# Replacements in a minibinder against a GNAT family acetyltransferase

The target is an acetyltransferase (GNAT) family protein from Alphaproteobacteria.

Target sequence: MVGTLQITFLAGLSRKGAWRGQIEAVRVAGHRRSGGIGRQMMEWAIAQCRARGCSLVQLTTDRSRADAHRFYESLGFIGSHLGYKKSL

Starting binder: MNDDDRLLPIVFRYVIRNRRTGELLMEMLVVDLVIVKDEEERRRVVAERLAEQERYAARVRRENPGVTVDLSRSVSDFN

All structures and binding changes here are computed rather than measured, and reflect how a prediction judges each variant's interface.

## Leu7→Glu and Leu33→Ile

In the starting binder, our first parent, Leu7 on strand 1 rests against the target's Ile37. Leu33 on strand 2 pairs its backbone with target Val2 and Gly3 and contacts Met41. The two replacements are predicted to leave binding on par with the parent, so neither is kept. Ile33 preserves those contacts and adds target Ile37, while Glu7 only grazes Ile37 and Gln40. Position 33 seems to accept another aliphatic side chain.

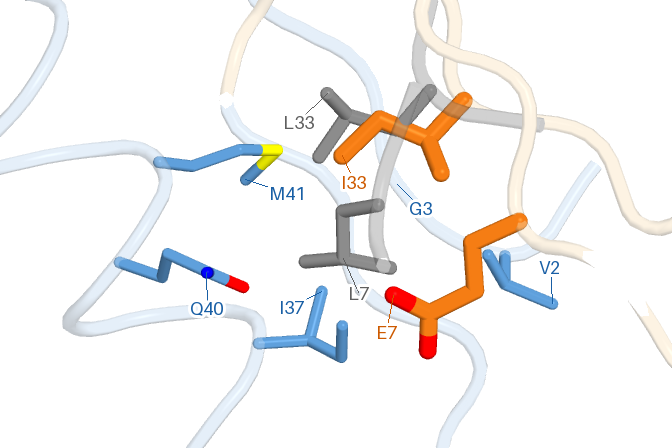
Leu33→Ile and Leu7→Glu, with old side chains gray, new ones orange, and target Val2, Gly3, Ile37, Gln40 and Met41 blue. These views use one predicted model apiece and draw its polar contacts as dashes; the text counts only contacts that most of the models share.

## Asp32→Phe and Asp77→Tyr

The binder's Asp32, on strand 2, lies against target Met1 and hydrogen-bonds to Thr4. Its Asp77, on strand 3, brushes target Trp44. Together the replacements raise predicted affinity, and this design becomes the parent. Phe32 keeps the Met1 contact without the hydrogen bond, and Tyr77 still only skims Trp44. A nonpolar ring may suit the methionine better than a carboxylate does, but neither replacement can be credited separately.

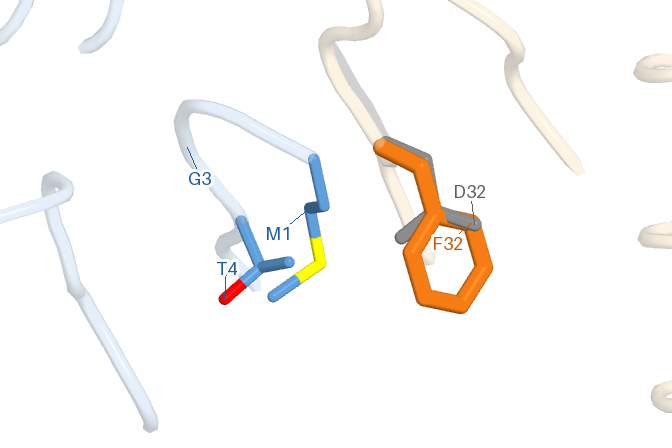
Asp32→Phe beside target Met1, Gly3 and Thr4.

## Leu24→Phe and Leu33→Val

Leu24, in a binder loop, leans on target Trp19, while Leu33 sits against target Val2, Gly3 and Met41. Predicted affinity for this pair is essentially unaltered, and the parent stays. Both new residues keep the same partners, which suggests some latitude in size at these positions as long as they remain hydrophobic.

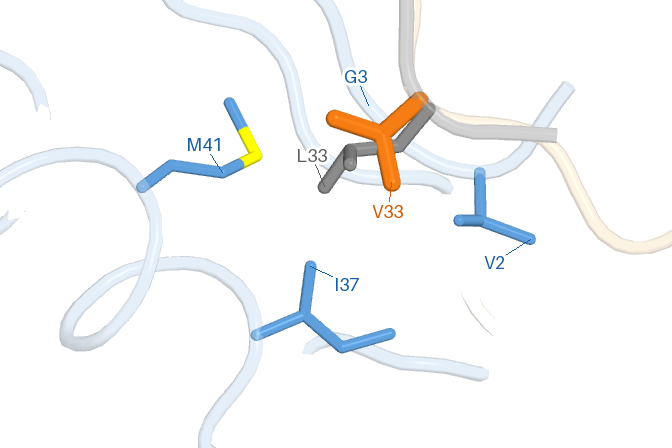
Leu33→Val among target Val2, Gly3, Ile37 and Met41.

## Glu27→Tyr and Leu29→Thr

Both positions lie on binder strand 2. Glu27 makes a backbone hydrogen bond with target Phe9 and a salt bridge with Arg52, resting against both. Leu29 pairs with target Ile7 and contacts Ile7, Phe9 and Gln48. The replacements are expected to render the binder far less potent at binding than the parent, and are dropped. The binder cannot be placed reliably, so there are no new contacts to read. Removing a charge pair and a hydrophobic anchor together may be more than the strand can bear.

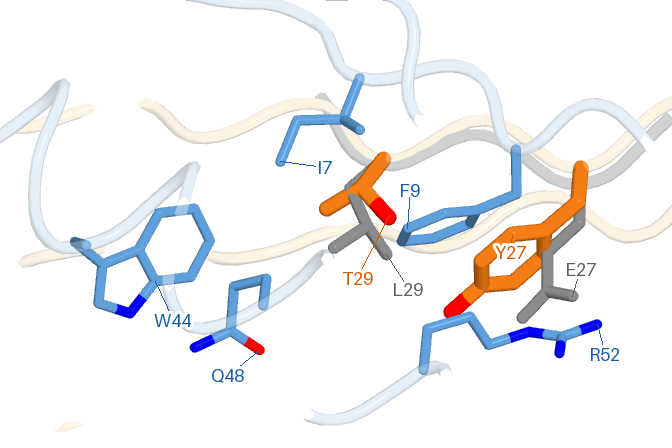
Leu29→Thr and Glu27→Tyr, laid onto the parent's pose, with target Ile7, Phe9, Trp44, Gln48 and Arg52.

## Leu33→Gln and Arg49→Pro

The binder's Leu33 lies against target Val2, Gly3 and Met41, and Arg49, in the binder's helix, just reaches target Met1. With these replacements the modelled hold on the target loosens, and the parent stands. Gln33 keeps the backbone pairing but loses the packing against Val2, while binder Leu7 and Pro9 pick up target Gln40 and Trp44, respectively. Either a polar amide in a greasy spot or a proline straining the helix could be responsible.

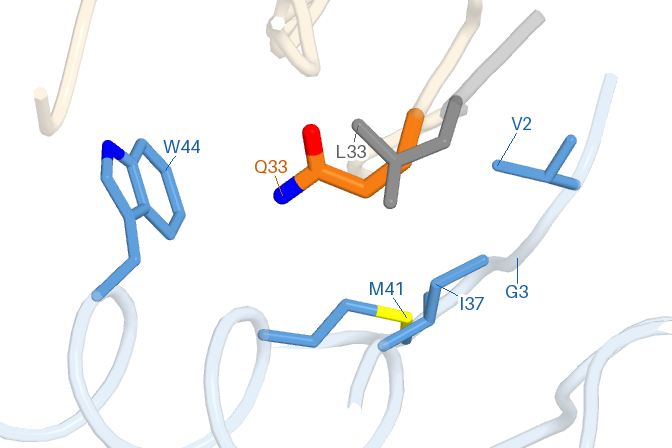
Leu33→Gln with target Val2, Gly3, Ile37, Met41 and Trp44.

## Leu29→Phe

The binder's Leu29 fits among target Ile7, Phe9 and Gln48. In terms of predicted binding, phenylalanine makes the design far inferior to the parent, and it is discarded. Phe29 retains the backbone bond to Ile7, but its side chain engages only Phe9. New contacts from binder Leu7 and Met26 to target Ile37 and Thr8 do not compensate. The ring is probably too bulky and flat for the space leucine fills.

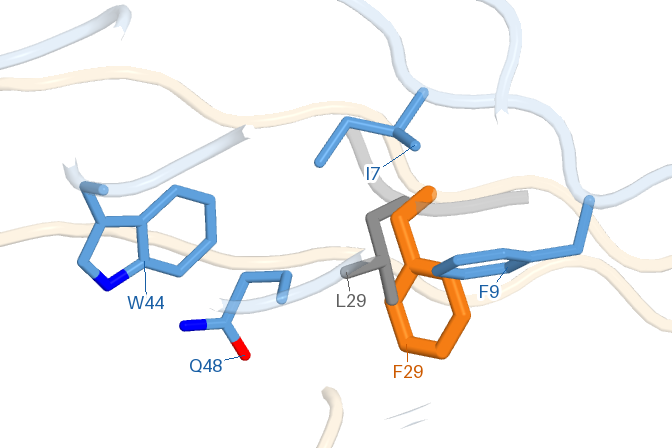
Leu29→Phe near target Ile7, Phe9, Trp44 and Gln48.

## Asp3→Glu

Asp3, in the binder's N-terminal loop, makes glancing contact with target Arg32. Lengthening it to glutamate keeps computed affinity about the same, and the parent is retained. Glu3 does form a salt bridge with Arg32, but a charge pair on a presumably mobile, solvated end of the chain may be worth little.

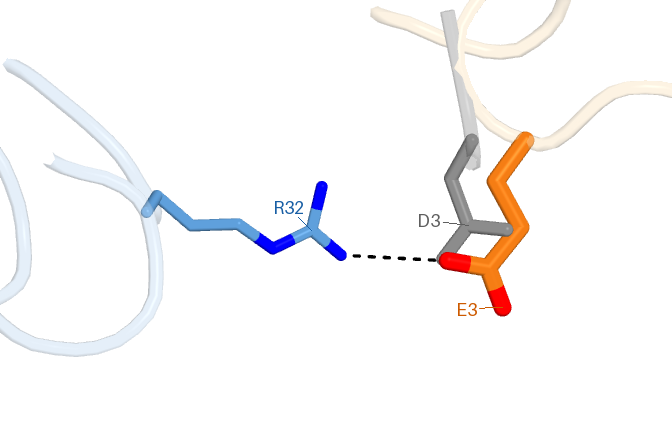
Asp3→Glu next to target Arg32.

## Glu27→Thr

The binder's Glu27 pairs with target Phe9 and offers its carboxylate to Arg52. Predicted affinity with threonine is compromised, so glutamate stays. Thr27 keeps the backbone bond and the packing with Phe9, and binder Met26 gains target Thr8, but contact with Arg52 is gone. A short, neutral side chain apparently cannot stand in for one that reaches the arginine and complements its charge.

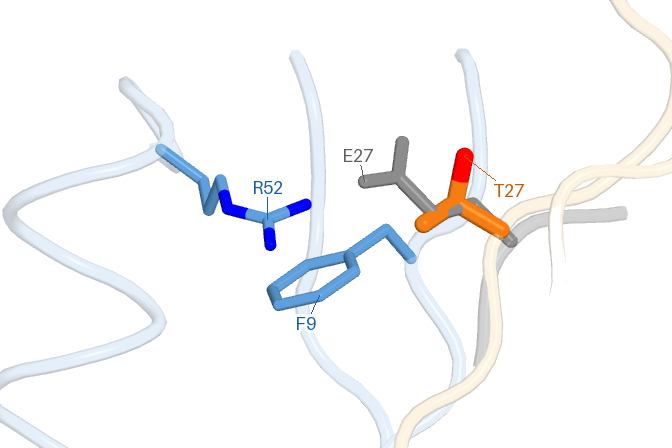
Glu27→Thr with target Phe9 and Arg52.

## Leu24→Lys

The binder's Leu24 rests on the target's Trp19. Lysine is predicted to render the design a less potent binder than the parent, and is not kept. Lys24 finds no lasting partner on the target. Since phenylalanine held this contact in an earlier design, the tryptophan likely wants a hydrophobic neighbour, whereas a charged lysine prefers water.

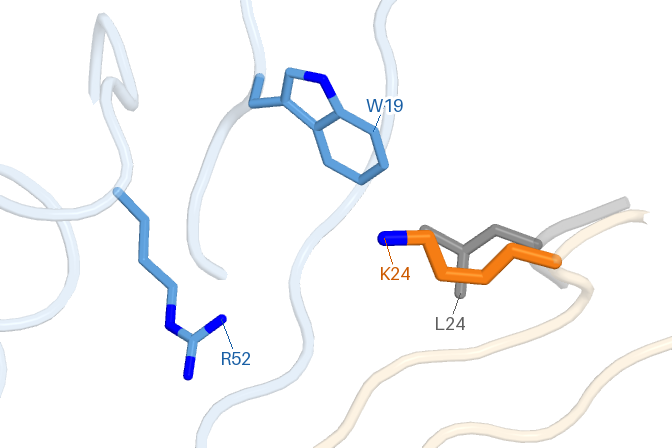
Leu24→Lys with target Trp19 and Arg52.

## Leu29→Phe and Ser76→Phe

Binder Leu29 contacts target Ile7, Phe9 and Gln48, and Ser76, on binder strand 3, lightly touches target Trp44 and Gln48. With both replaced, the predicted hold loosens sharply, and the parent remains. Phe76 settles against Trp44, but binder Val11 loses that contact, and Phe29 again packs with Phe9 alone. Binder Met26 and Val30 gain target Thr8 and Gln6. Phe29 by itself was enough for a large loss, and the second ring offers no evident rescue.

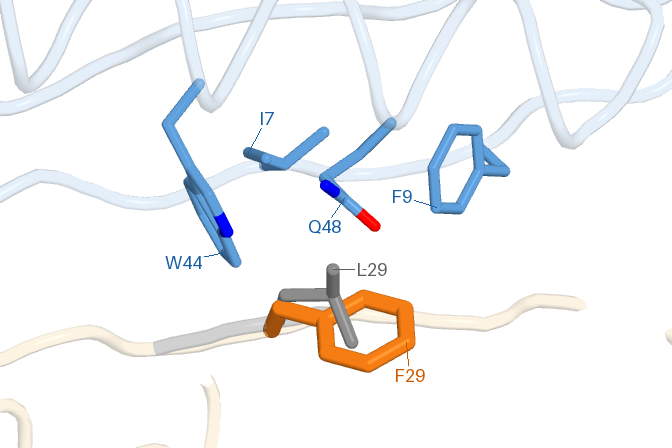
Leu29→Phe amid target Ile7, Phe9, Trp44 and Gln48.

## Pro9→Gln

Pro9 sits in binder strand 1 without any consistent contact with the target. For binding, glutamine is predicted to make the design superior to the parent, and it is carried forward. Gln9 lies against target Trp44, joining the binder residues already gathered around that ring. The added contact is a plausible cause, and restoring the backbone NH that proline lacks may also steady the strand.

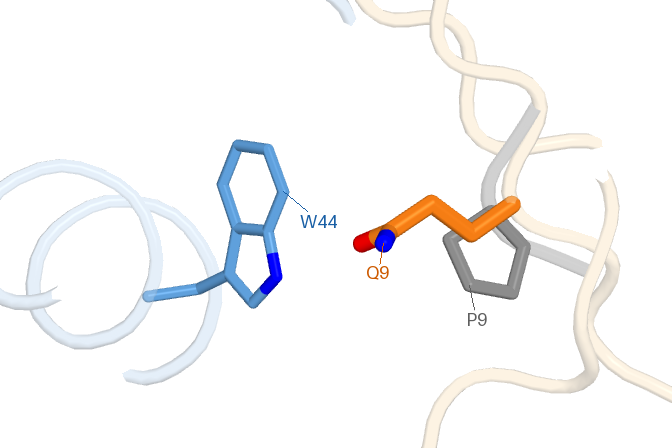
Pro9→Gln beside target Trp44.

## Val11→Phe and Arg49→Phe

Val11, on binder strand 1, contacts target Trp44, and the binder's helical Arg49 grazes target Met1. These replacements greatly lower predicted affinity, and both are dropped. Phe11 still meets Trp44, while Phe49 has no stable partner on the target. The contacts do not explain so large a loss. Crowding around the tryptophan is one possibility, though the two effects cannot be separated.

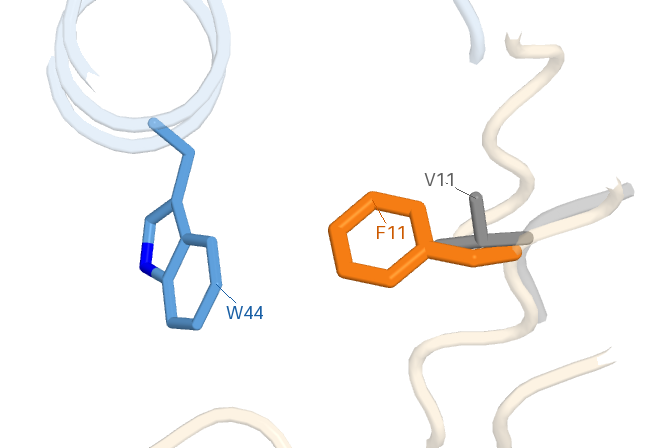
Val11→Phe beside target Trp44.

## Phe32→Ser and Lys37→Ala

The binder's Phe32 lies against target Met1, while its Lys37, in a loop, makes no regular contact. Computed affinity for this design is compromised, so the parent is kept. The binder adopts a different pose, with Ser32 brushing target Leu5 and Gln6, and Ala37 brushing target Val2. The ring at 32 may help locate the strand, although the accompanying replacement leaves that uncertain.

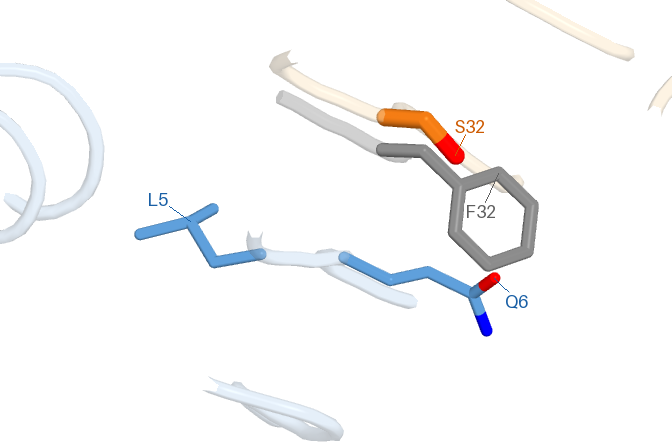
Phe32→Ser near target Leu5 and Gln6, with the parent laid onto the new pose.

## Val31→Lys

Val31, within binder strand 2, hydrogen-bonds through its backbone to target Thr4 and Leu5 and nestles against Leu5 and Trp44. Lysine is expected to render it a far less potent binder than the parent, and valine stays. The pose shifts, so that Lys31 pairs with target Ile7 and Phe9 and lies against Thr8. Binder Gln9 and Phe78 come off target Trp44, and Glu27 loses its packing with target Arg52. The strand probably slips register to avoid burying a charge.

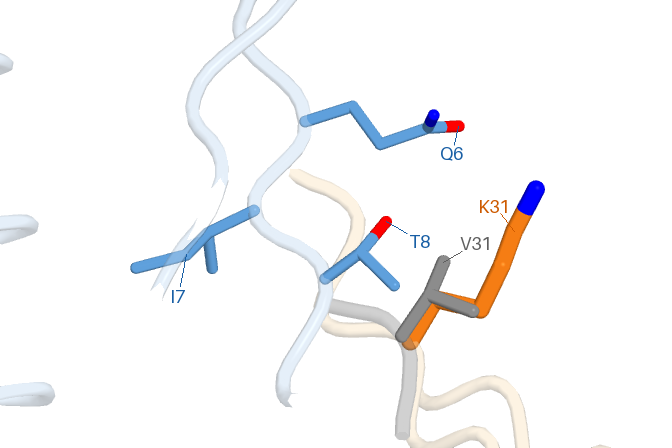
Val31→Lys near target Gln6, Ile7 and Thr8, with the parent laid onto the new pose.

## Gln9→Asp and Arg49→Thr

Binder Gln9 rests on target Trp44, and binder Arg49 skims target Met1. With these replacements the computed hold loosens, and neither is retained. Asp9 hardly reaches the tryptophan and Thr49 makes no persistent contact, though binder Val34 gains Met1. This hints that position 9 needs to cover the ring, beyond simply being free of proline, but Thr49 may share the blame.

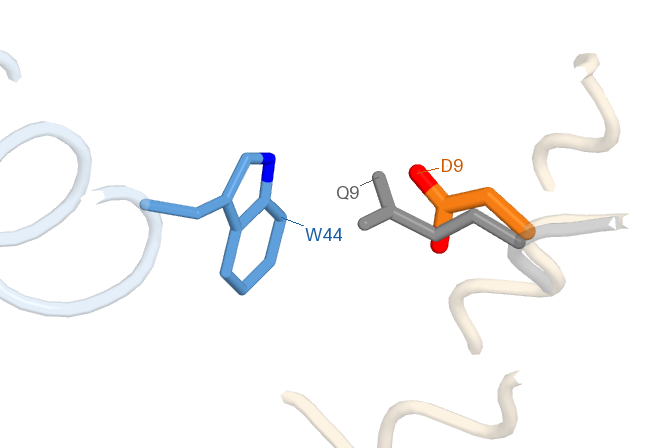
Gln9→Asp next to target Trp44.

## Glu27→Gly

The side chain of binder Glu27 lies along target Phe9 and forms the salt bridge with Arg52. Removing it makes predicted binding inferior to the parent's, so the parent stands. Gly27 keeps only the backbone bond to Phe9, while binder Met26 and Val30 gain target Thr8 and Gln6. As with threonine, backbone pairing seems insufficient to make up for losing the arginine.

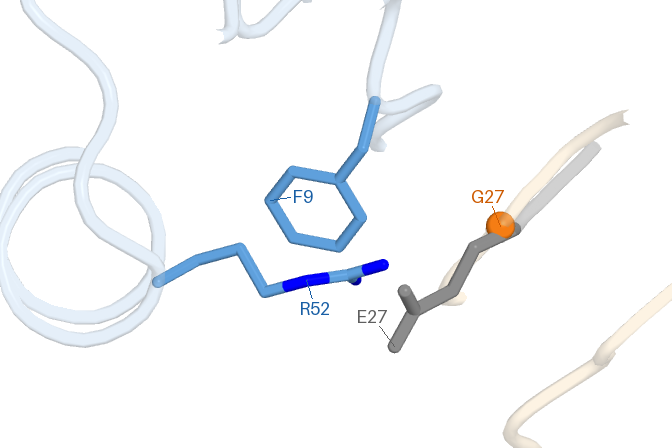
Glu27→Gly with target Phe9 and Arg52.

## Met28→Arg and Ile35→Pro

On binder strand 2, Met28 contacts target Gln6 and Ile35 contacts target Val2. This pair raises predicted affinity, and the design becomes the parent. Arg28 hydrogen-bonds to target Thr8, and Pro35 stays against Val2. Binder Val30 and Phe78 gain target Gln6 and Met41, while Glu27 loses its packing with target Arg52 but keeps the salt bridge. Arginine may suit the polar face of the target's strand, and proline may stiffen the end of the binder's, but neither is tested alone.

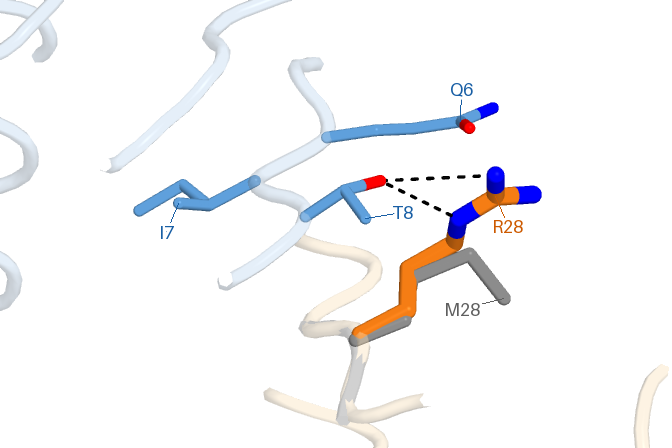
Met28→Arg along target Gln6, Ile7 and Thr8.

## Leu33→Lys and Phe78→Ile

Binder Leu33 now sits against target Gly3 and Met41, and Phe78, in the binder's C-terminal loop, covers Gln40, Met41 and Trp44 on the target's helix. Predicted affinity is severely compromised, and the design is set aside. Lys33 keeps its backbone pairing and Met41, but Ile78 disengages and binder Gln9 loses Trp44. Binder Phe32 gains target Thr4, and binder Val34 and Pro35 gain target Met1. Both the missing ring and a charge beside Met41 are plausible costs.

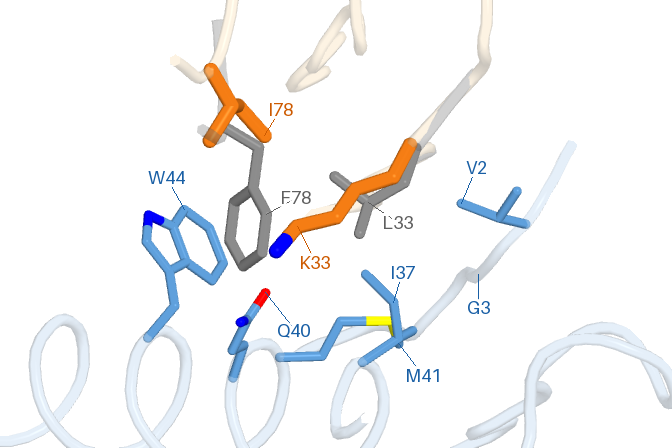
Leu33→Lys and Phe78→Ile with target Val2, Gly3, Ile37, Gln40, Met41 and Trp44.

## Glu27→Lys and Leu33→Lys

Toward opposite ends of binder strand 2, Glu27 engages target Phe9 and Arg52, and Leu33 contacts target Gly3 and Met41. With two lysines the design is predicted to be far less potent at binding than the parent, which is retained. Backbone pairing survives, but Lys27 puts a positive charge near Arg52. Binder Arg28 loses its bond to target Thr8, and binder Phe78 loses Met41, which Lys33 still touches. Repulsion at one end and disturbed hydrophobic packing at the other probably combine.

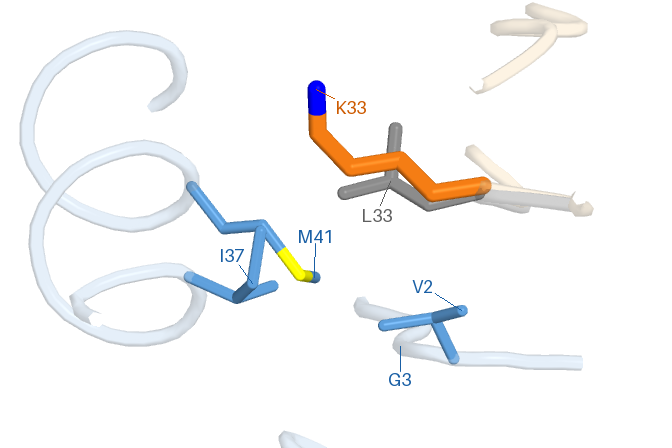
Leu33→Lys among target Val2, Gly3, Ile37 and Met41.

## The final design and what this target wants

The best design carries Pro9→Gln, Met28→Arg, Asp32→Phe, Ile35→Pro and Asp77→Tyr. It is predicted to bind far better than the starting binder, and its interface is modelled with confidence.

Final sequence: MNDDDRLLQIVFRYVIRNRRTGELLMERLVVFLVPVKDEEERRRVVAERLAEQERYAARVRRENPGVTVDLSRSVSYFN

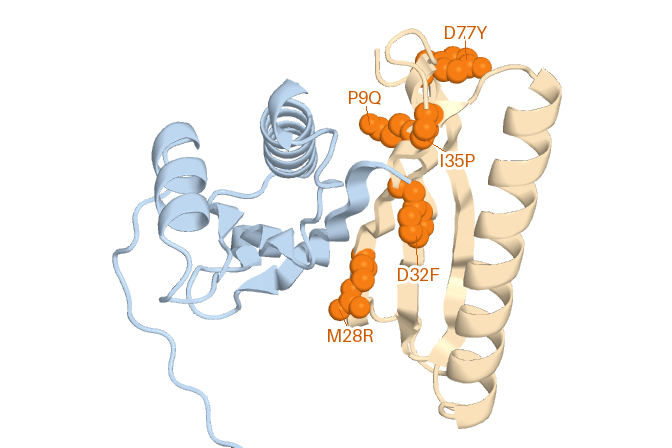
The whole final complex, with the target pale blue, the binder pale orange and side chains that differ from the start as orange spheres.

The predictions favor a binder whose strand 2 pairs with the target from Val2 to Phe9, through binder positions 27, 29, 31 and 33. They prefer glutamate at 27 for target Arg52, leucine at 29 for target Ile7 and Phe9, and valine at 31 for target Leu5 and Trp44. At 33, beside target Met41, leucine, isoleucine and valine all appear acceptable.

Around that strand, the favored design surrounds target Trp44 with binder Gln9, Val11 and Phe78, and gives target Trp19 a hydrophobic partner at 24. Binder Phe32 against target Met1 and Arg28 against target Thr8 belong to improved designs, though each arrived with another replacement.

The predictions argue against lysine at 24 or 31, phenylalanine at 29, and giving up the acid at 27. Less directly, paired replacements caution against polar or charged residues at 33, a bulky ring at 11, and removing the rings at 32 or 78. An extra salt bridge from the binder's N-terminal loop brings no clear predicted gain.